# Mutating a nanobody against a DUF6434 domain-containing protein

Target sequence: MNIDWHSAELTRMTIVDKNYKNTQNMRRFMVAQCGERFRFVRDFMAWIRNDIPKNLGEVVDEWKRRKAG

Starting nanobody, numbered sequentially along the chain: QVQLQESGGGLVQPGGSLRLSCAASGSTSRIYYMGWYRQAPGKQREQVATISRSGSTDYADSVKGRFTISRDNAKNTVYLQMNSLKPEDTAVYYCNAISGYPGRSSYSSWGQGTQVTVSS

Computed backbone of the complex, before any changes:
């Protein structure tokens, strides 16, 4: 799977692939899902890029979980 | 490797229902996601529904409330229950599985597809 993280239409079902980058496109997606307080913090970004398969729905839900606690 | 076999497609009238099945075999212990895509003639292939290893589900907006994805872990089989079918649901439906191993790339496996036709 070769997603263009700069321009692809991102959804909760989009799988994070090896080409993942913290683009403005990705930031806009996360802001729309999680609100204006979303930020690319170091520990969260490392979790996104780990080798455990995940989709953007799980990324959204994990960010919300971390902020709720 | 993972092999996927879809079944359950067919011809149905608007408002009708179908249930698609996708049986996975092979290296199934490393499957993290299973899901359904569809492609109609002249259109881009789109994700329809996905289910994670933990059972979390997501749907395309166009099918929310009408389609339900589910999984039978004992059989390594996922289902797509399609209710209130519309002509715009006409497409080839593909099963997809995403497999992974920590420290390695994930792998995508695809079925051959099953035709769903909604027409009066």
């Amino acid at each position: 799977m070769n997603i263009d993280w700069h321009s692809a239409e991102l959804t909760r079902m989009t799988i994070v692939d090896k080409n993942y980058k913290n683009t403005q496109n990705m930031r806009r997606f996360m802001v729309a899902q999680c609100g204006e307080r979303f930020r690319f913090v170091r520990d969260f970004m490392a979790w996104i890029r780990n080798d455990i398969p995940k989709n953007l729905g799980e990324v959204v839900d994990e960010w919300k979980r971390r902020k709720a606690g | 490797q993972v092999q996927l076999q879809e079944s359950g497609g067919g011809l149905v009238q608007p408002g009708g229902s179908l249930r698609l099945s996708c049986a996975a075999s092979g290296s199934t212990s490393r499957i993290y996601y299973m899901g359904w895509y569809r492609q109609a003639p002249g259109k881009q292939r789109e994700q329809v529904a996905t289910i994670s290893r933990s059972g979390s589900t997501d749907y395309a907006d166009s099918v929310k409330g009408r389609f339900t994805i589910s999984r039978d872990n004992a059989k390594n089989t996922v289902y797509l229950q399609m209710n209130s079918l519309k002509p715009e649901d006409t497409a080839v439906y593909y099963c997809n599985a995403i497999s992974g191993y920590p420290g390695r790339s994930s792998y995508s496996s695809w079925g051959q597809g099953t035709q769903v036709t909604v027409s009066s």

All structures and changes in binding described here are computed predictions, not laboratory measurements.

## Design 1: Tyr32→Trp and Tyr59→Val

Together, Tyr32→Trp and Tyr59→Val are predicted to reduce affinity. In the parent (the best design so far, here the starting nanobody), Tyr32 of CDR1 rests against target Ile52 and Pro53, while Tyr59 of CDR2 only grazes target Met13. The variant has no reliable pose, so its contacts are unknown. The larger indole may fit poorly, but either mutation could be responsible.

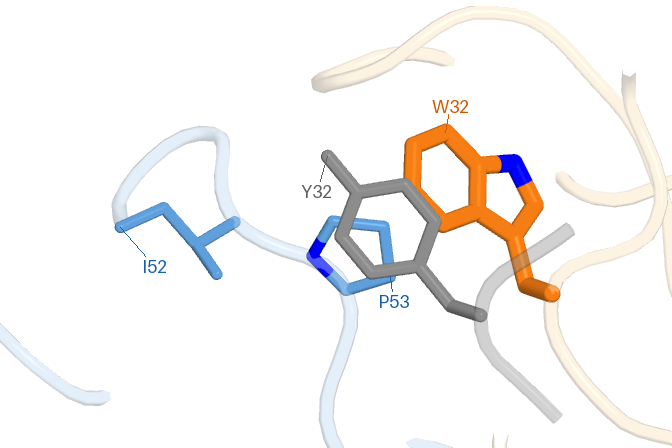
Tyr32→Trp beside target Ile52 and Pro53, with the old side chain gray, the new one orange and target residues blue. Throughout, dashed lines are the polar contacts of just the one model drawn; some don't hold up in repeat predictions, and the text doesn't count them.

## Design 2: Tyr33→Thr and Asp58→Leu

With Tyr33→Thr and Asp58→Leu, affinity is estimated to be far lower than the parent's. Tyr33 in CDR1 lies against target Ile15, Lys54, Asn55 and Glu58, hydrogen bonding to Glu58 and the Asn55 backbone. Asp58 in CDR2 contacts target Arg12 and Met13 and forms a salt bridge with the arginine. The variant cannot be placed with confidence, plausibly because threonine lacks the ring's reach and leucine lacks the charge.

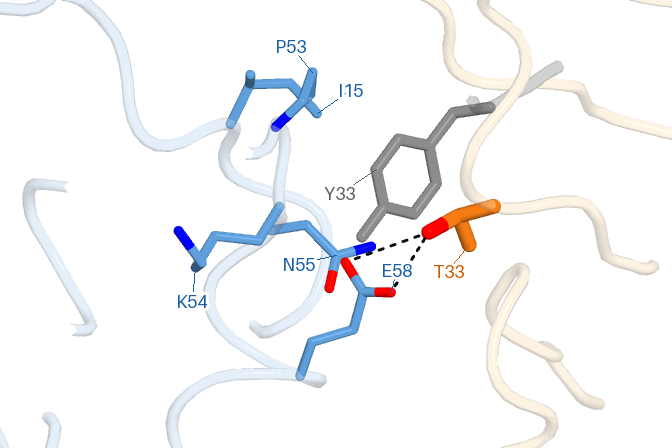
Tyr33→Thr with target Ile15, Pro53, Lys54, Asn55 and Glu58.

## Design 3: Ser105→Asn

The binder with Ser105→Asn should, by prediction, bind about as avidly as the parent. Both small polar side chains merely brush target Lys18 from CDR3. Neighboring Arg104 gains packing and a hydrogen bond to the backbone at target Arg49, without evident benefit. The parent is retained.

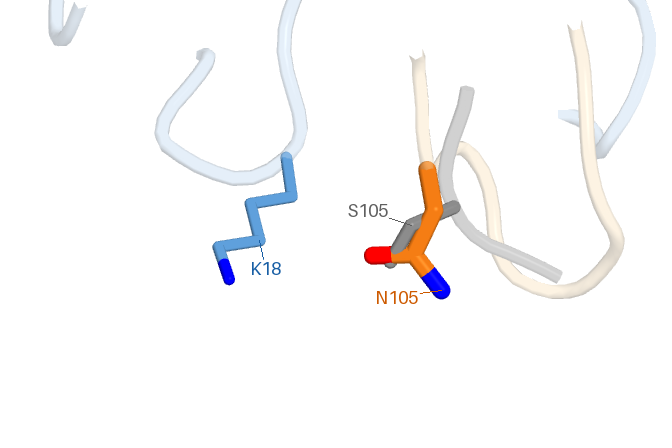
Ser105→Asn near target Lys18.

## Design 4: Tyr32→Glu and Arg104→Thr

Carrying Tyr32→Glu and Arg104→Thr, the binder is predicted to bind far worse than the parent. Glutamate replaces the ring that lay on target Ile52 and Pro53, and threonine removes a positive charge that just reached target Asp51. No dependable pose emerges. Both mutations make the binder more negative near that aspartate, which may be unfavorable.

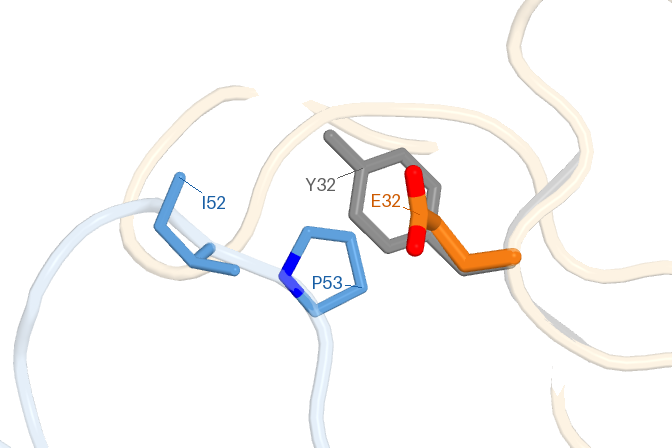
Tyr32→Glu, laid onto the parent's pose, with target Ile52 and Pro53.

## Design 5: Tyr32→Glu, Ser52→Arg and Asp58→Tyr

The variant with Tyr32→Glu, Ser52→Arg and Asp58→Tyr is dropped, as it is predicted to bind worse. It gives up the ring against target Ile52 and Pro53 and the charge paired with target Arg12. It also puts a long side chain at CDR2 position 52, where serine has no stable contact. Its pose is uncertain, and the effects cannot be separated.

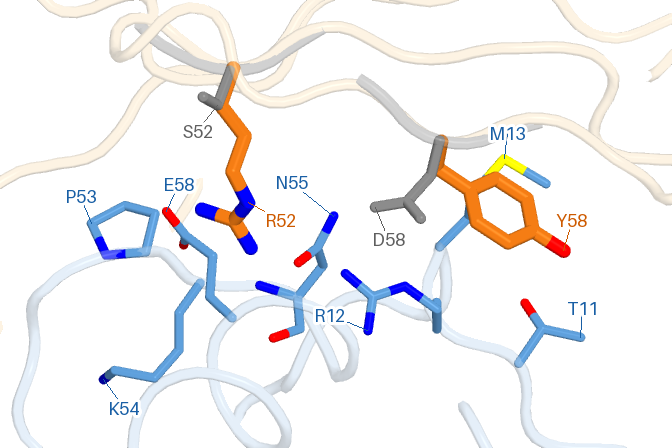
Asp58→Tyr and Ser52→Arg, laid onto the parent's pose, with target residues including Arg12, Met13 and Glu58.

## Design 6: Tyr32→Arg and Tyr59→Trp

Once Tyr32→Arg and Tyr59→Trp are introduced, the nanobody is expected to be a much weaker binder. Its placement is again unresolved. Arginine's charged tip may suit the nonpolar target Ile52 and Pro53 poorly, or tryptophan may be too bulky where Tyr59 only skims target Met13.

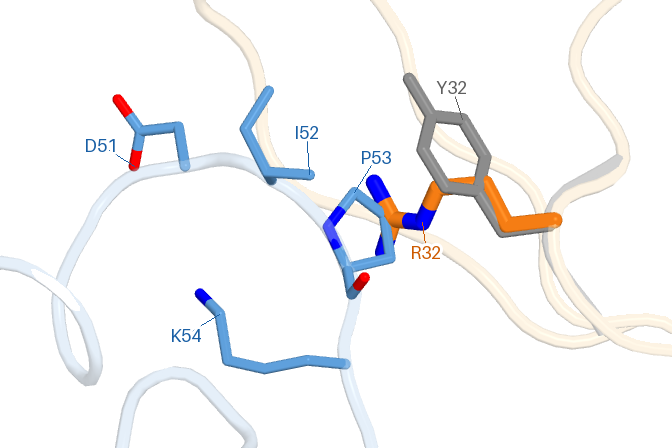
Tyr32→Arg, laid onto the parent's pose, with target Asp51, Ile52, Pro53 and Lys54.

## Design 7: Tyr33→Arg, Gly100→Ser and Gly103→Asp

The combination of Tyr33→Arg, Gly100→Ser and Gly103→Asp is predicted to reduce affinity sharply. Besides losing the ring at 33, it replaces two CDR3 glycines: Gly100 lightly touches target Pro53, and the Gly103 backbone hydrogen bonds to target Asp51. No reliable pose is found. Glycine permits backbone angles that other residues resist, so the loop may be distorted, and the new aspartate could repel target Asp51.

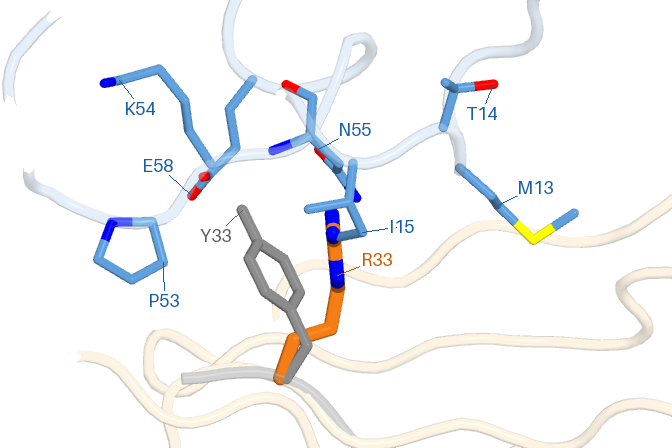
Tyr33→Arg, laid onto the parent's pose, with target residues including Ile15, Lys54, Asn55 and Glu58.

## Design 8: Tyr101→Arg

The Tyr101→Arg variant's affinity is estimated to be higher than the parent's. Tyr101 in CDR3 makes only slight contact with target Asp51, and the arginine has no persistent contact at all, so the contacts do not explain the gain. Longer-range attraction to that aspartate is one possibility. This design becomes the parent.

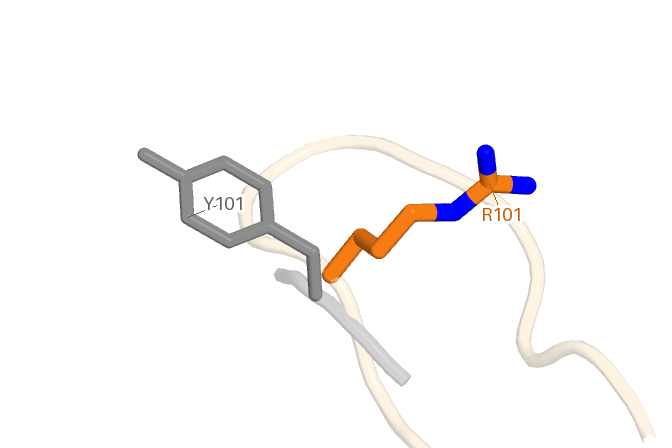
Tyr101→Arg, with no target residue close enough to be drawn.

## Design 9: Tyr32→Lys and Gly100→Thr

The binder with Tyr32→Lys and Gly100→Thr is expected to bind far less avidly than the parent. Both original residues adjoin target Pro53, and the variant yields no trustworthy pose. A charge beside this nonpolar surface, or a branched side chain where glycine leaves room, could account for the loss.

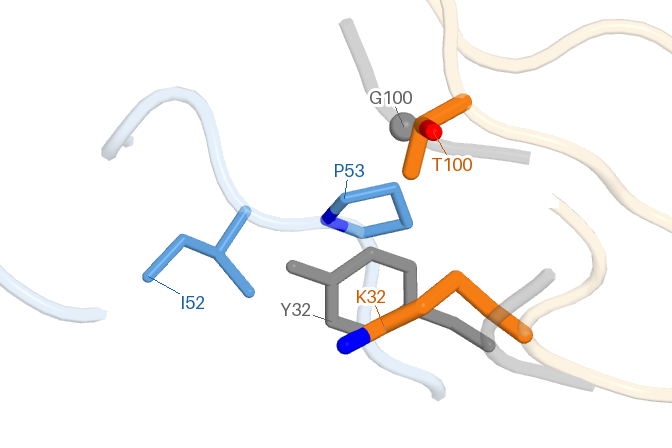
Tyr32→Lys and Gly100→Thr with target Ile52 and Pro53.

## Design 10: Asp58→Pro, Ile98→Val and Arg104→Glu

Carrying Asp58→Pro, Ile98→Val and Arg104→Glu, the binder is predicted to bind much worse than the parent. Proline cannot form the salt bridge to target Arg12, valine shortens the CDR3 side chain resting on target Ile15, and glutamate reverses the charge near target Asp51. With no settled pose, each remains a possible cause.

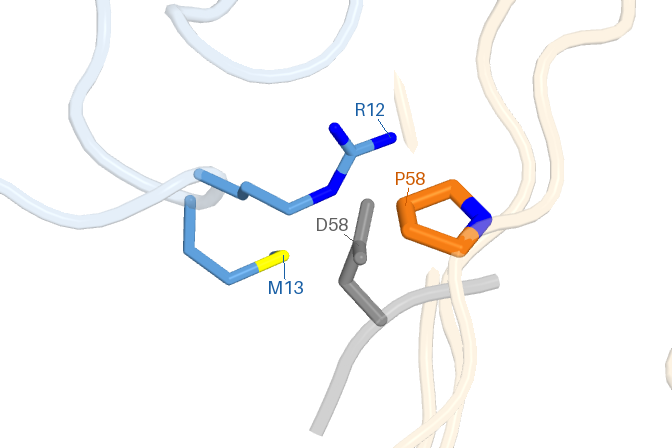
Asp58→Pro with target Arg12 and Met13.

## Design 11: Tyr32→Ser, Asp58→Ala and Arg104→Ser

The variant with Tyr32→Ser, Asp58→Ala and Arg104→Ser is set aside, as it is predicted to bind far worse. Small side chains replace the ring on target Ile52 and Pro53, the partner of target Arg12, and the positive charge near target Asp51. Its position on the target is uncertain, and no single loss can be blamed.

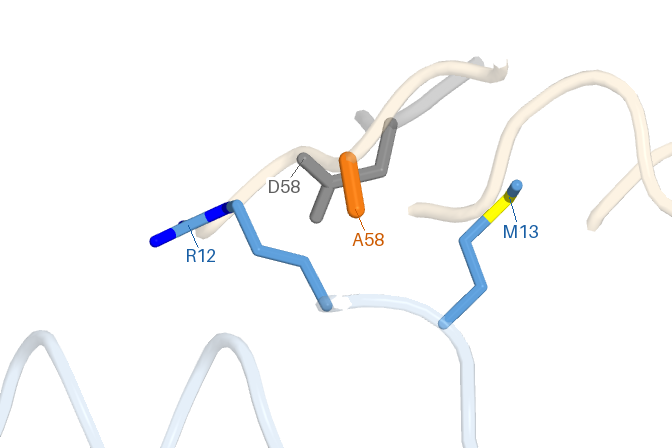
Asp58→Ala with target Arg12 and Met13.

## Design 12: Tyr32→Ser, Ser106→Leu and Ser108→Gln

Once Tyr32→Ser, Ser106→Leu and Ser108→Gln are introduced, the nanobody is predicted to become a tighter binder. Ser32 keeps contact with target Pro53 but not Ile52. In CDR3, Ser106 lay on target Pro53, whereas Leu106 packs against target Met1 and Asp17 and forms a backbone-to-backbone hydrogen bond with Met1. Gln108 also rests on Met1, which Ser108 scarcely reached.

Elsewhere, Arg101 gains a salt bridge to target Asp51, Pro102 meets target Asp17, and Tyr33 meets target Pro53. Framework Gln47 loses its hydrogen bond to the target Met13 backbone, and Ile98 leaves target Ile15.

The longer side chains may help seat CDR3 against the target's N-terminus, although no mutation is isolated. A ring at 32 is evidently dispensable in this setting. All three mutations pass into the new parent.

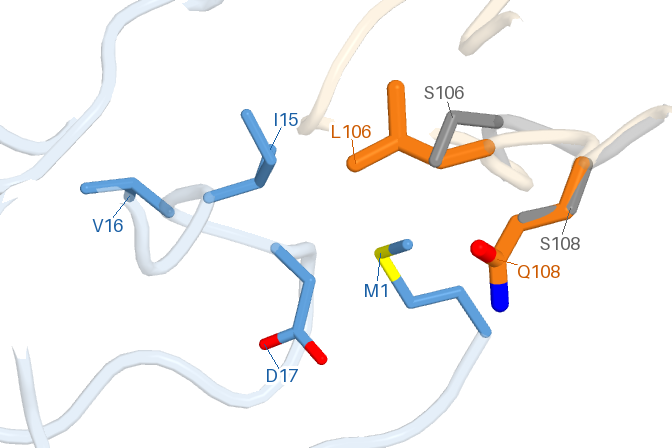
Ser106→Leu and Ser108→Gln, with the old binder laid onto the new pose, beside target Met1, Ile15, Val16 and Asp17.

## Design 13: Ser52→His and Gln108→Trp

Together, Ser52→His and Gln108→Trp are predicted to reduce affinity greatly. In the parent, Ser52 grazes target Glu58 and Gln108 lies against target Met1. The variant lacks a reliable pose, perhaps because one or both rigid rings crowd the interface.

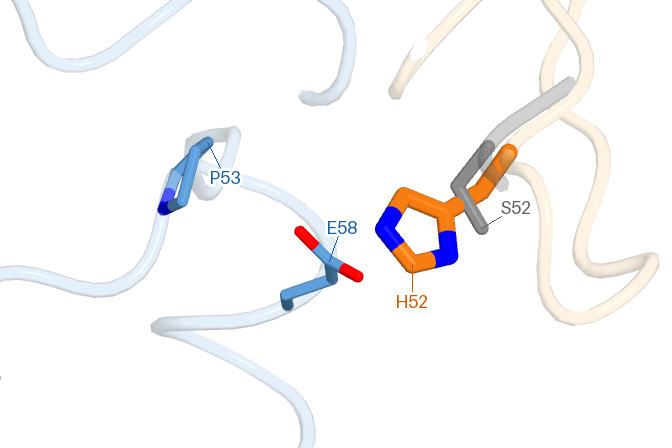
Ser52→His with target Pro53 and Glu58.

## Design 14: Asp58→Asn

The Asp58→Asn variant's affinity is estimated to be lower than the parent's. Asparagine still touches target Arg12, but a hydrogen bond replaces the salt bridge and contact with target Met13 disappears. New packing between binder Ser56 and target Glu58 does not compensate. Because the two side chains are nearly the same size, this single mutation suggests that the charge matters, consistent with the losses in every other design that replaces Asp58.

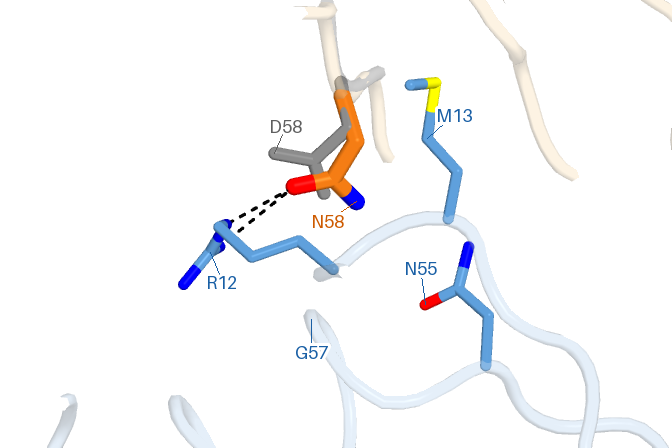
Asp58→Asn with target Arg12, Met13, Asn55 and Gly57.

## Design 15: Pro102→Val

The binder with Pro102→Val is expected to bind less avidly than the parent. Pro102 in CDR3 nestles among target Asp17, Asp51, Ile52 and Pro53, with a backbone-to-backbone hydrogen bond to target Lys18. Valine keeps Ile52 and Pro53 and adds target Val16, but loses the rest, and the bond from the Gly103 backbone to target Asp51 also disappears. Proline's ring probably holds the loop in a shape that supports these backbone bonds.

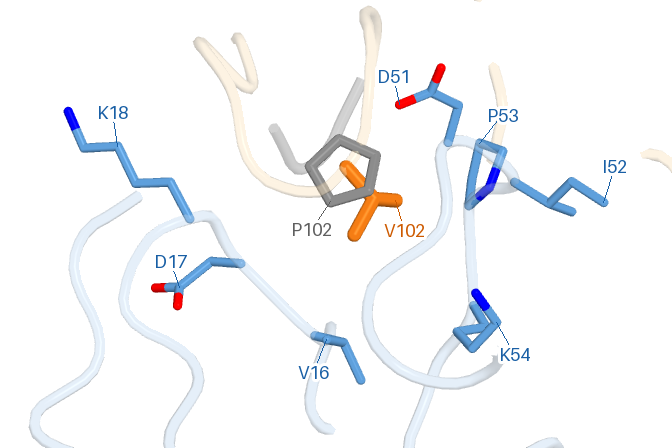
Pro102→Val with target Val16, Asp17, Lys18, Asp51, Ile52, Pro53 and Lys54.

## Design 16: Tyr33→Phe and Tyr107→Lys

Carrying Tyr33→Phe and Tyr107→Lys, the binder is predicted to bind better than the parent. Phe33 keeps the packing on target Ile15, Pro53, Lys54 and Asn55, but loses tyrosine's hydrogen bonds to Glu58 and to the Lys54 and Asn55 backbones. Neither residue at CDR3 position 107 makes a lasting contact. Ser56 now touches target Glu58 and Ile98 regains target Ile15, while Arg101 loses its salt bridge to target Asp51.

The ring at 33 thus appears to matter more than its hydroxyl, though the contacts do not reveal which mutation supplies the gain. Both are kept.

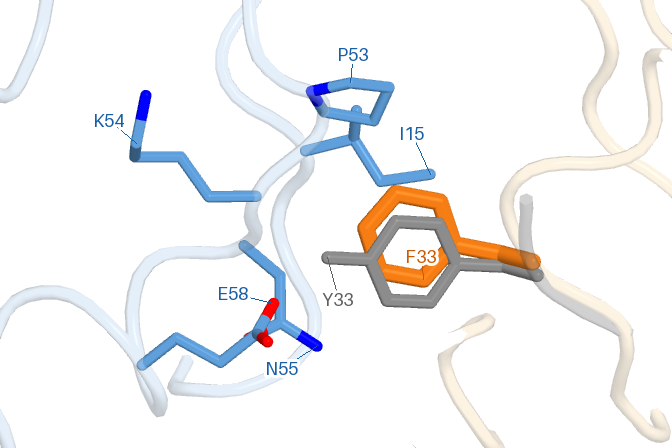
Tyr33→Phe with target Ile15, Pro53, Lys54, Asn55 and Glu58.

## The resulting nanobody

Design 16 is the best overall, combining Tyr32→Ser, Tyr33→Phe, Tyr101→Arg, Ser106→Leu, Tyr107→Lys and Ser108→Gln. It is predicted to bind far better than the starting nanobody, with moderate confidence in the modelled interface.

Final sequence: QVQLQESGGGLVQPGGSLRLSCAASGSTSRISFMGWYRQAPGKQREQVATISRSGSTDYADSVKGRFTISRDNAKNTVYLQMNSLKPEDTAVYYCNAISGRPGRSLKQSWGQGTQVTVSS

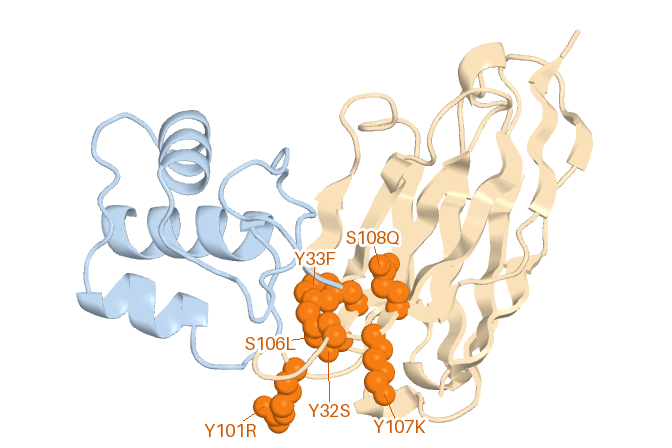
The final complex, with the target pale blue, the binder pale orange and the side chains that differ from the start as orange spheres.

## What this target wants from a binder

The predictions favor an aromatic ring at binder position 33, covering target Ile15 and the Pro53–Asn55 loop, and an aspartate at 58, paired with target Arg12. Binder Gln47 and Thr50 add packing on target Met13.

In CDR3, they favor arginine at 101 near target Asp51, and proline at 102 between the target's Asp17–Lys18 and Asp51–Pro53 segments, with Gly103 bonding through its backbone. Ile98, Leu106 and Gln108 pack around target Met1. Support for Leu106 and Gln108, as for Ser32, Phe33 and Lys107, comes only from combined mutations.

The clearest changes to avoid are neutralizing Asp58 and replacing Pro102. With less certainty, since these mutations never appear alone, the predictions also discourage charged residues at 32, loss of the ring at 33, bulky residues at 52 or 108, and replacement of Tyr59, Gly100, Gly103 or Arg104.